Nanobody variants against a nitrite reductase small subunit

The target is the nitrite reductase (NADH) small subunit from Acidobacteriaceae.

Target sequence: MSHWVRLCGVKEIPEPGSVMEVEAEGVAICLANVNGRLAALDNWCPHRRGPLGAGWIEGEAVVCPWHSWAFNTVTGIAEPPERARVDVMPVKIENDDLLVNLG

Starting nanobody, numbered sequentially along the chain: QVQLVESGGGLVQAGGSLRLSCAASGFLSSDYFSGWYRQAPGKQRELVAAIIPKGKYHYADFVKGRFTISRGNAKNTVYLQMNSLSVEDTAVYYCATGAEYDDSDWGAMYWGQGTQVTVSS

A model of the two together, with the target as the first chain:
């Protein structure tokens, strides 16, 4: 259940409205800043393994740049008509570090 | 499988224009993701503009109508027309394309080596 690992320093998080790709222990993660709320999702779109961390944010969703599949950053569920999901992982800030639970 | 070569960067005064080109060898980009990203010193690489399959386009909010991504007639070239440049646009610009739909290229992006754009006041 709990396996907290460091993703990055708080000064390295993306600007509000932006995403980036981060790796922790061999796991690629899309780190999204949704209007100040940080979200961590599995980086790989289940469609064709497009990199969500190379995409953009629309509303509360991250959008894969390859085919524009959009995944809600709270639930990981794809926006209709797509029927898919990605894992969403808990995050927290401790001191000056952003941590993710790889579980 | 795909090699990308950027060109057209250089030094330009604020308010000026540059046109970046990205030449691809290998697959035609009409059915694949093509995009321009940039990375300024000390900052994360960020998406600037993209052509997505089925004729969809995306521009980052900071572009604010100043840049236009387009594809050349030969289909193996992608351009970024950059107008009204400011100092904040100074960065290395990279073109990228998504993997082909075959199994060997899933989950990969191809990147160019980058071209420097420097905007002086």
């Amino acid at each position: 259940m709990s396996h907290w690992v460091r993703l990055c320093g708080v000064k390295e998080i993306p600007e509000p409205g932006s995403v980036m790709e981060v790796e922790a222990e061999g796991v690629a993660i899309c780190l999204a800043n949704v209007n100040g709320r940080l979200a961590a999702l599995d980086n790989w779109c289940p469609h064709r393994r497009g990199p969500l961390g190379a995409g953009w944010i629309e509303g509360e969703a991250v959008v894969c740049p390859w085919h524009s599949w959009a995944f809600n950053t709270v639930t990981g569920i794809a926006e209709p008509p797509e029927r898919a999901r990605v894992d969403v992982m808990p995050v927290k800030i401790e001191n000056d570090d952003l941590l993710v639970n790889l579980g | 499988q795909v090699q990308l070569v950027e060109s057209g960067g250089g030094l330009v005064q604020a308010g000026g224009s540059l046109r970046l080109s990205c030449a691809a060898s290998g697959f035609l980009s009409s059915d694949y993701f093509s995009g321009w990203y940039r990375q300024a010193p000390g900052k994360q690489r960020e998406l600037v503009a993209a052509i997505i399959p089925k004729g969809k386009y995306h521009y980052a909010d900071f572009v604010k109508g100043r840049f236009t991504i387009s594809r050349g007639n030969a289909k193996n070239t992608v351009y970024l027309q950059m107008n009204s440049l400011s100092v904040e646009d100074t960065a290395v610009y990279y073109c990228a394309t998504g993997a082909e739909y075959d199994d060997s290229d899933w989950g990969a992006m191809y990147w160019g080596q980058g071209t420097q754009v420097t905007v002086s006041s």

All structures here are computer models, and the effects on binding are predicted from them rather than measured.

The first design puts asparagine in place of His58 in the binder's CDR2, where the histidine lies against target Trp56 and hydrogen bonds to it. Scoring places its predicted binding far below that of the starting design, which remains the parent sequence. The variant cannot be positioned reliably on the target. Asparagine can still form hydrogen bonds, so the missing ingredient may be the reach or flat surface of the ring.

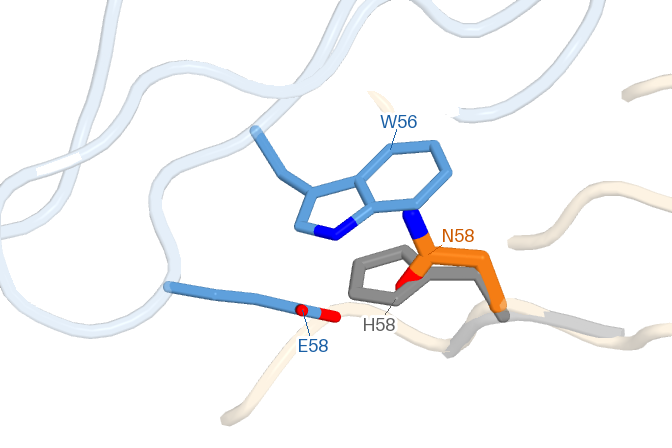
Asparagine in place of His58, overlaid on the earlier pose, with the old side chain gray, the new one orange, and target Trp56 and Glu58 blue. The close-ups each come from a single predicted structure, whose polar contacts are dashed; some don't hold up in repeat predictions, and the text doesn't count them.

The next design has glutamate in place of Met109, a CDR3 residue resting on target Pro51 and Trp66. Of the two, the better predicted binder is the parent sequence, by a wide margin. No dependable pose emerges for the variant. A carboxylate is costly to remove from water and probably suits these largely nonpolar rings poorly.

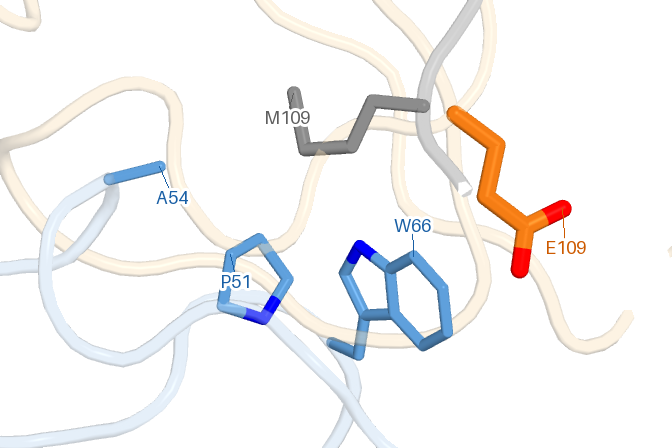
Glutamate in place of Met109, overlaid on the earlier pose beside target Pro51, Ala54 and Trp66.

Glycine in place of Pro53 changes a CDR2 residue that sits against target His67. With this mutation, the binder is predicted to hold the target more loosely. Gly53 makes no lasting contact, and removing the ring likely sacrifices both packing surface and loop stiffness.

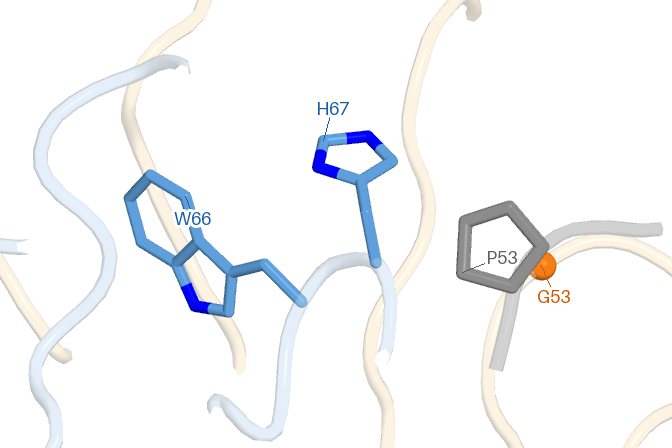
Glycine in place of Pro53, with target Trp66 and His67.

In CDR3, threonine goes in place of Asp105, which has no consistent contact with the target. Predicted affinity after the mutation is essentially unchanged, and the parent sequence stays. Thr105 only grazes target Arg48, apparently too lightly to matter.

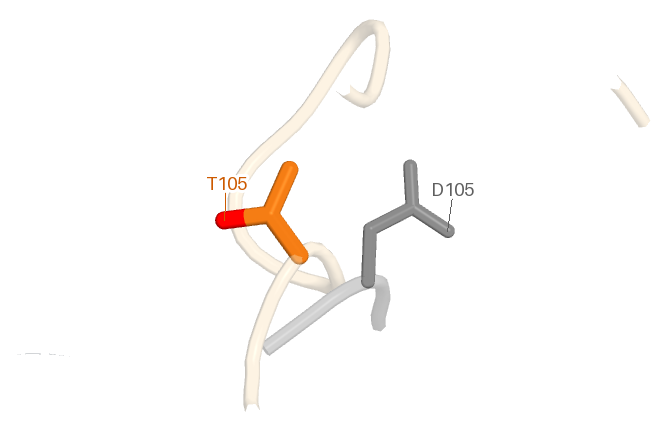
Threonine in place of Asp105, with no target residue near enough to draw.

The next mutation is glutamine in place of Ile52, whose side chain in CDR2 leans on target Trp56 and His67. If the binder takes this mutation, its complex is expected to form far more readily. Gln52 hydrogen bonds to the target's Pro65 backbone and to Ser68 while packing against Trp66 and His67, and binder Glu100 gains contact with Trp66. The amide probably satisfies polar groups that a hydrocarbon side chain cannot. This design becomes the parent sequence.

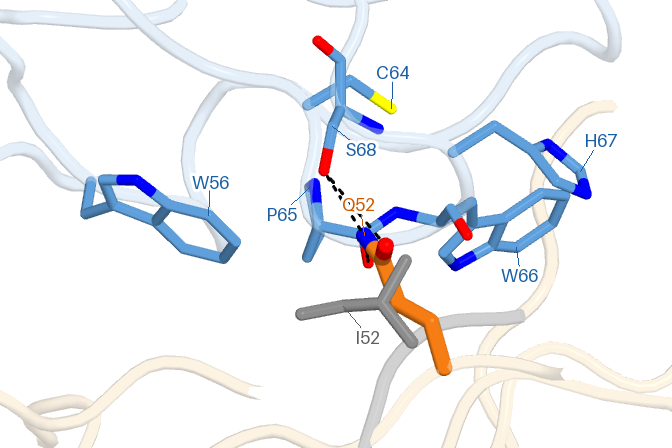
Glutamine in place of Ile52, with target Trp56, Cys64, Pro65, Trp66, His67 and Ser68.

One design combines glutamine in place of His58, isoleucine in place of Glu100 and tryptophan in place of Gly107. His58 rests on target Trp56. In CDR3, Glu100 packs against target Arg48 and Trp66 and forms a salt bridge with the arginine, while Gly107 brushes target Trp44, Arg49, Pro51 and Trp66. After these mutations, the binder shows a predicted loss in affinity relative to the parent sequence.

Gln58 still meets Trp56, but Ile100 disengages. Trp107 makes a main-chain hydrogen bond with Arg48 and lies against it, Trp66 and His67. Elsewhere, binder Gln44 reaches target Pro14, and binder Pro53 takes over from Gln52 against His67. The lost histidine ring or Glu100 contacts may outweigh these additions, though the effects cannot be separated.

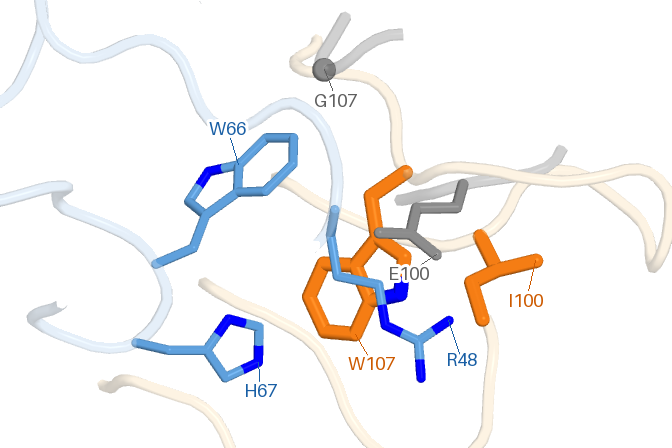
Tryptophan in place of Gly107 and isoleucine in place of Glu100, with the old binder overlaid on the new pose near target Arg48, Trp66 and His67.

Glutamate in place of Gly98 adds a side chain where CDR3 only skims target Trp66. Scoring puts the design about level with the parent sequence in predicted binding, and it is not kept. Glu98 forms a salt bridge with target Arg48 and packs against Trp66, while binder Glu100 loses its own Trp66 contact. The gains and losses may simply cancel.

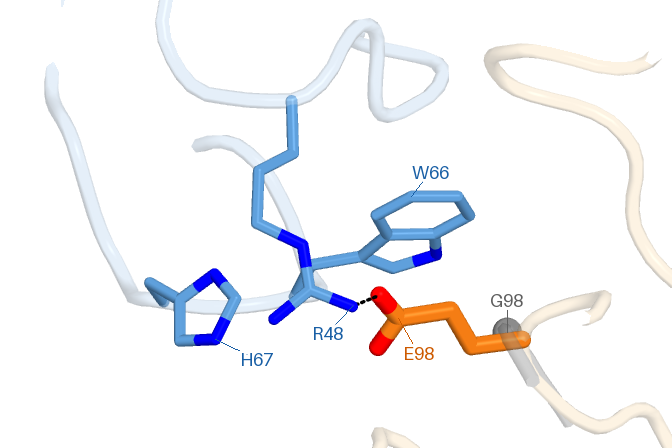
Glutamate in place of Gly98, with target Arg48, Trp66 and His67.

Aspartate in place of Glu100 shortens the side chain that pairs with target Arg48 and lies against both it and Trp66. Between variant and parent sequence, neither is clearly the better predicted binder, so glutamate stays. Asp100 preserves the salt bridge and the packing, suggesting that the flexible arginine accommodates either length.

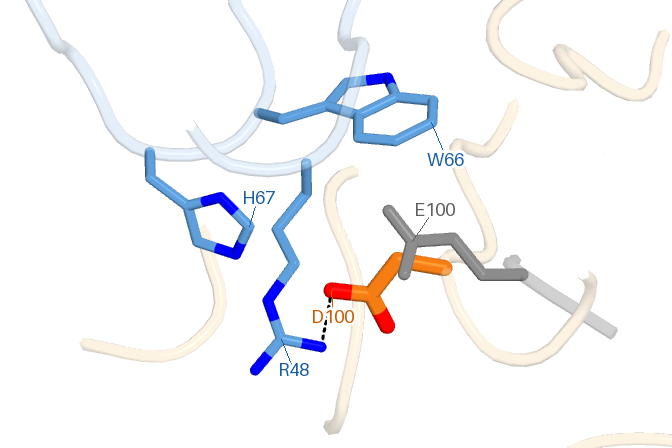
Aspartate in place of Glu100, with target Arg48, Trp66 and His67.

Another design has leucine in place of Gly98, the CDR3 residue in faint contact with target Trp66. This variant is predicted to bind much more loosely. Leu98 packs against target Pro51, Pro65 and Trp66, but binder Met109 loses Trp66 and binder Gln52 loses His67. Since glutamate is tolerated here, size alone is an unlikely cause. The branched leucine may instead intrude on the patch that Met109 occupies.

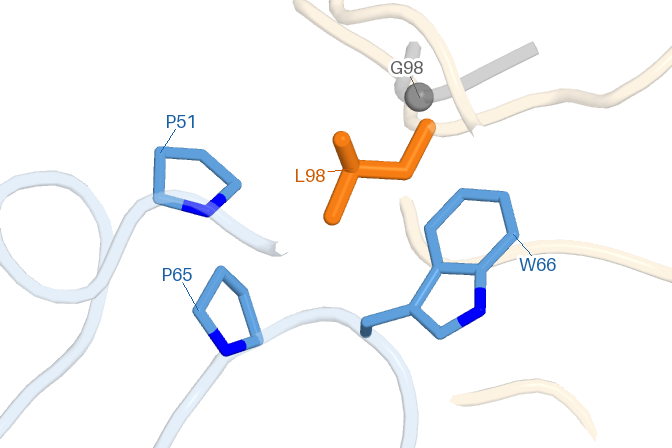
Leucine in place of Gly98, with target Pro51, Pro65 and Trp66.

Leucine in place of Gly98 next appears with phenylalanine in place of His58 and isoleucine in place of Met109. In the parent sequence, Gly98 grazes target Trp66, His58 meets Trp56, and Met109 covers Pro51 and Trp66. Computed affinity after these mutations is greatly reduced. The modelled placement is too uncertain to assign contacts. Leu98 is already unfavorable alone and could account for the loss, leaving the other two mutations unjudged.

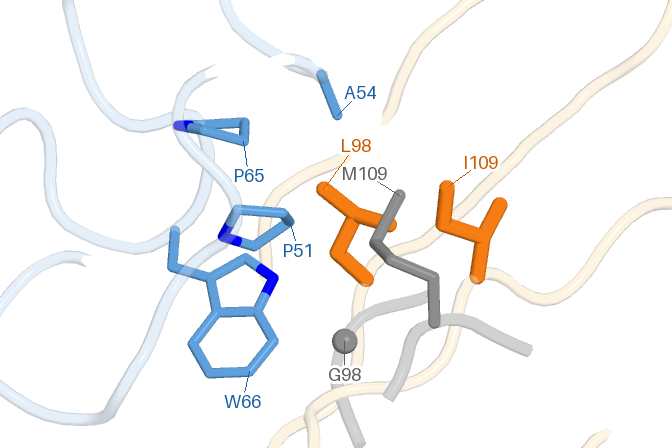
Isoleucine in place of Met109 and leucine in place of Gly98, with target Pro51, Ala54, Pro65 and Trp66.

Threonine in place of Lys56 alters a binder CDR2 residue that hydrogen bonds to target Ser68. If the binder carries it, the complex is expected to form about as readily as before, and lysine is retained. Thr56 has no stable partner, while binder Glu100 gains a hydrogen bond to target His67. Either that bond compensates or the lysine's bond contributes little.

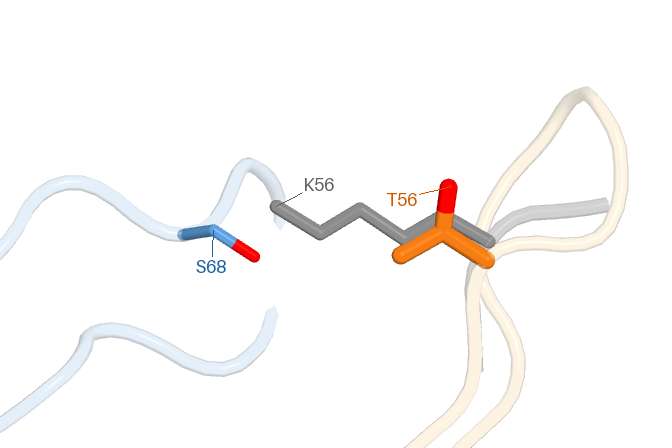
Threonine in place of binder Lys56, with target Ser68.

The next design has phenylalanine in place of Pro53, which in the current parent sequence only brushes target Trp66. After this mutation, the binder shows a predicted gain in affinity. Phe53 packs against target Trp66 and His67, and its backbone hydrogen bonds to that of Trp66. Binder Gln44 picks up target Pro14, while Gln52 gives up His67. Replacing proline frees a backbone NH, and this, together with an aromatic surface that glycine lacks, plausibly explains the gain. Phe53 joins Gln52 in the parent sequence.

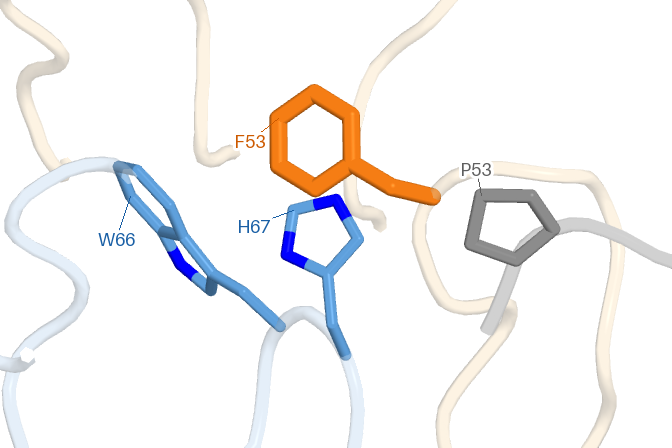
Phenylalanine in place of Pro53, with target Trp66 and His67.

Asparagine in place of Phe53 is combined with arginine in place of Lys54 and arginine in place of Glu100. Phe53 holds target Trp66 and His67, its CDR2 neighbor Lys54 has no regular partner, and Glu100 forms a salt bridge with target Arg48. Scoring places the design far below the parent sequence in predicted binding. Asn53 keeps the backbone bond and both packing partners, but neither arginine engages the target. Reversing the charge near Arg48 may be costly, as may losing the aromatic ring, but neither is tested alone.

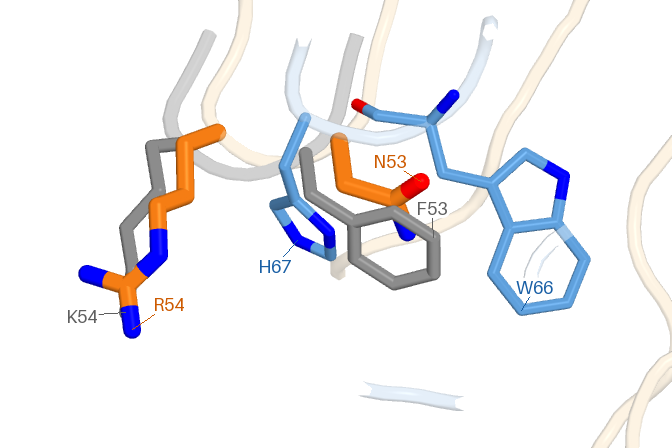
Asparagine in place of Phe53 and arginine in place of Lys54, with target Trp66 and His67.

Glycine in place of Tyr101 removes a CDR3 ring that has no persistent target contact. Of the two sequences, neither is predicted to bind appreciably better, and tyrosine stays. Gly101 is likewise unengaged, consistent with a position outside the interface.

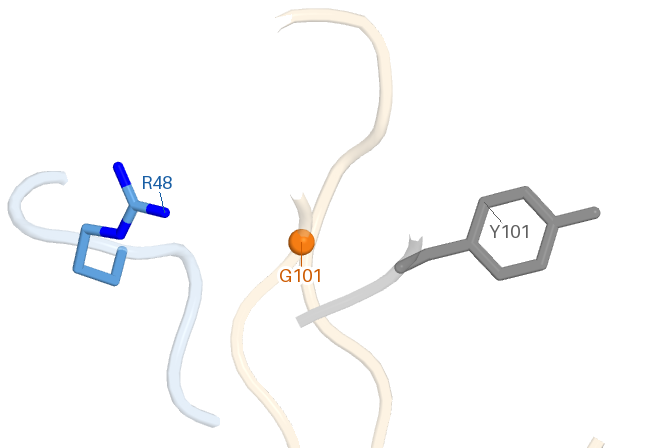
Glycine in place of Tyr101, with target Arg48.

Further along CDR3, glutamine goes in place of Trp106, which lies against target Arg49. The variant is predicted to bind much like the parent sequence and is not carried forward. Gln106 loses the contact, so this tryptophan's packing seems to add little despite its size.

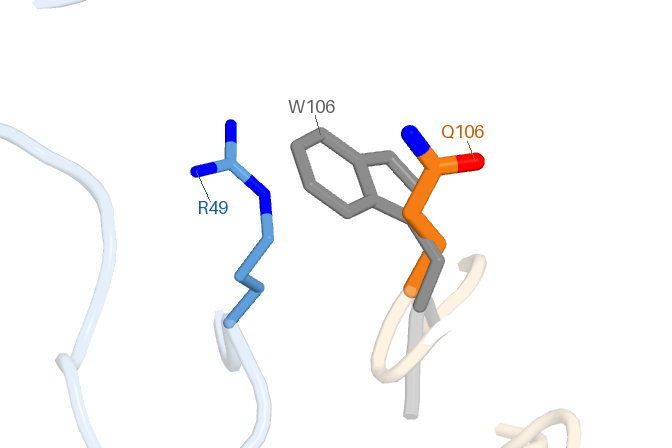
Glutamine in place of Trp106, with target Arg49.

Another design brings together glutamate in place of Ser30, leucine in place of Glu100 and tyrosine in place of Ala108. Ser30 in CDR1 has no settled target contact, while in CDR3 Glu100 pairs with target Arg48 and Ala108 skims Trp66. Predicted affinity after these mutations is improved, and all three are kept.

Glu30 remains unengaged and Tyr108 only skims Trp66, but Leu100 packs against Arg48. That arginine also gains backbone hydrogen bonds from binder Asp105 and Gly107, the latter joining the two main chains. CDR3 may settle around Arg48 well enough to repay the lost salt bridge, although no single mutation can be credited.

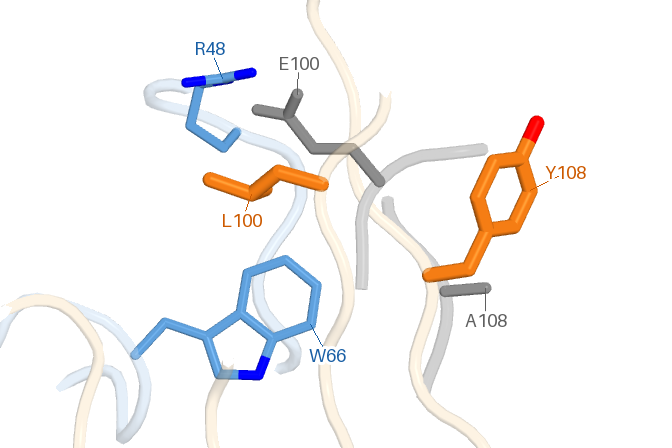
Leucine in place of Glu100 and tyrosine in place of Ala108, with target Arg48 and Trp66.

This design ranks best overall. It differs from the start at Glu30, Gln52, Phe53, Leu100 and Tyr108, and is predicted to bind far better, through a confidently modelled interface.

Final sequence: QVQLVESGGGLVQAGGSLRLSCAASGFLSEDYFSGWYRQAPGKQRELVAAIQFKGKYHYADFVKGRFTISRGNAKNTVYLQMNSLSVEDTAVYYCATGALYDDSDWGYMYWGQGTQVTVSS

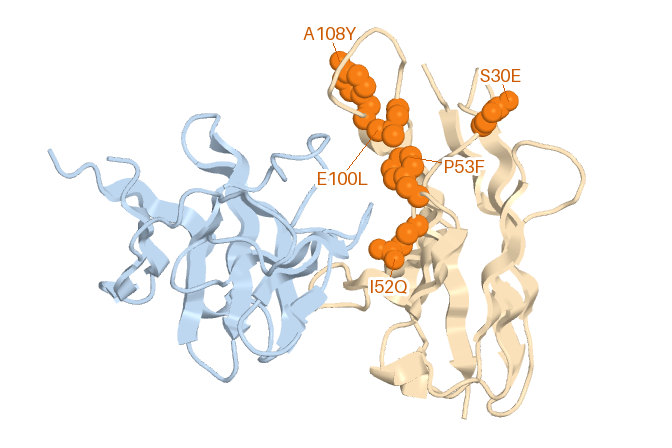
The final complex, with the target pale blue, the binder pale orange, and side chains that differ from the start as orange spheres.

The predictions favor a binder that meets the target loop from Pro65 to His67 with both hydrogen bonds and packing. The clearest preferences are glutamine at binder position 52, bonding to the Pro65 backbone and Ser68, and phenylalanine at 53, offering a ring and a free backbone NH. Histidine at 58 suits target Trp56, and nonpolar methionine at 109 suits Pro51 and Trp66.

Around target Arg48, the predictions accept either acid at binder position 100, and favor leucine when it comes with Glu30 and Tyr108. Several unmutated binder residues complete the modelled interface, with their importance untested: Phe33 on target Pro65 and Trp66, and from the framework, Tyr37 on Ala54, Lys43 paired with Glu15, Gln44 on Pro14 and Met20, and Leu47 on Trp56.

Binder positions 56, 101, 105 and 106 tolerate the mutations tried. The predictions argue against asparagine at 58, glutamate at 109, glycine at 53, leucine at 98 and, less certainly, a positive charge at 100. They also caution against adding bulk merely to make contacts, since a new side chain can displace the packing of its neighbors.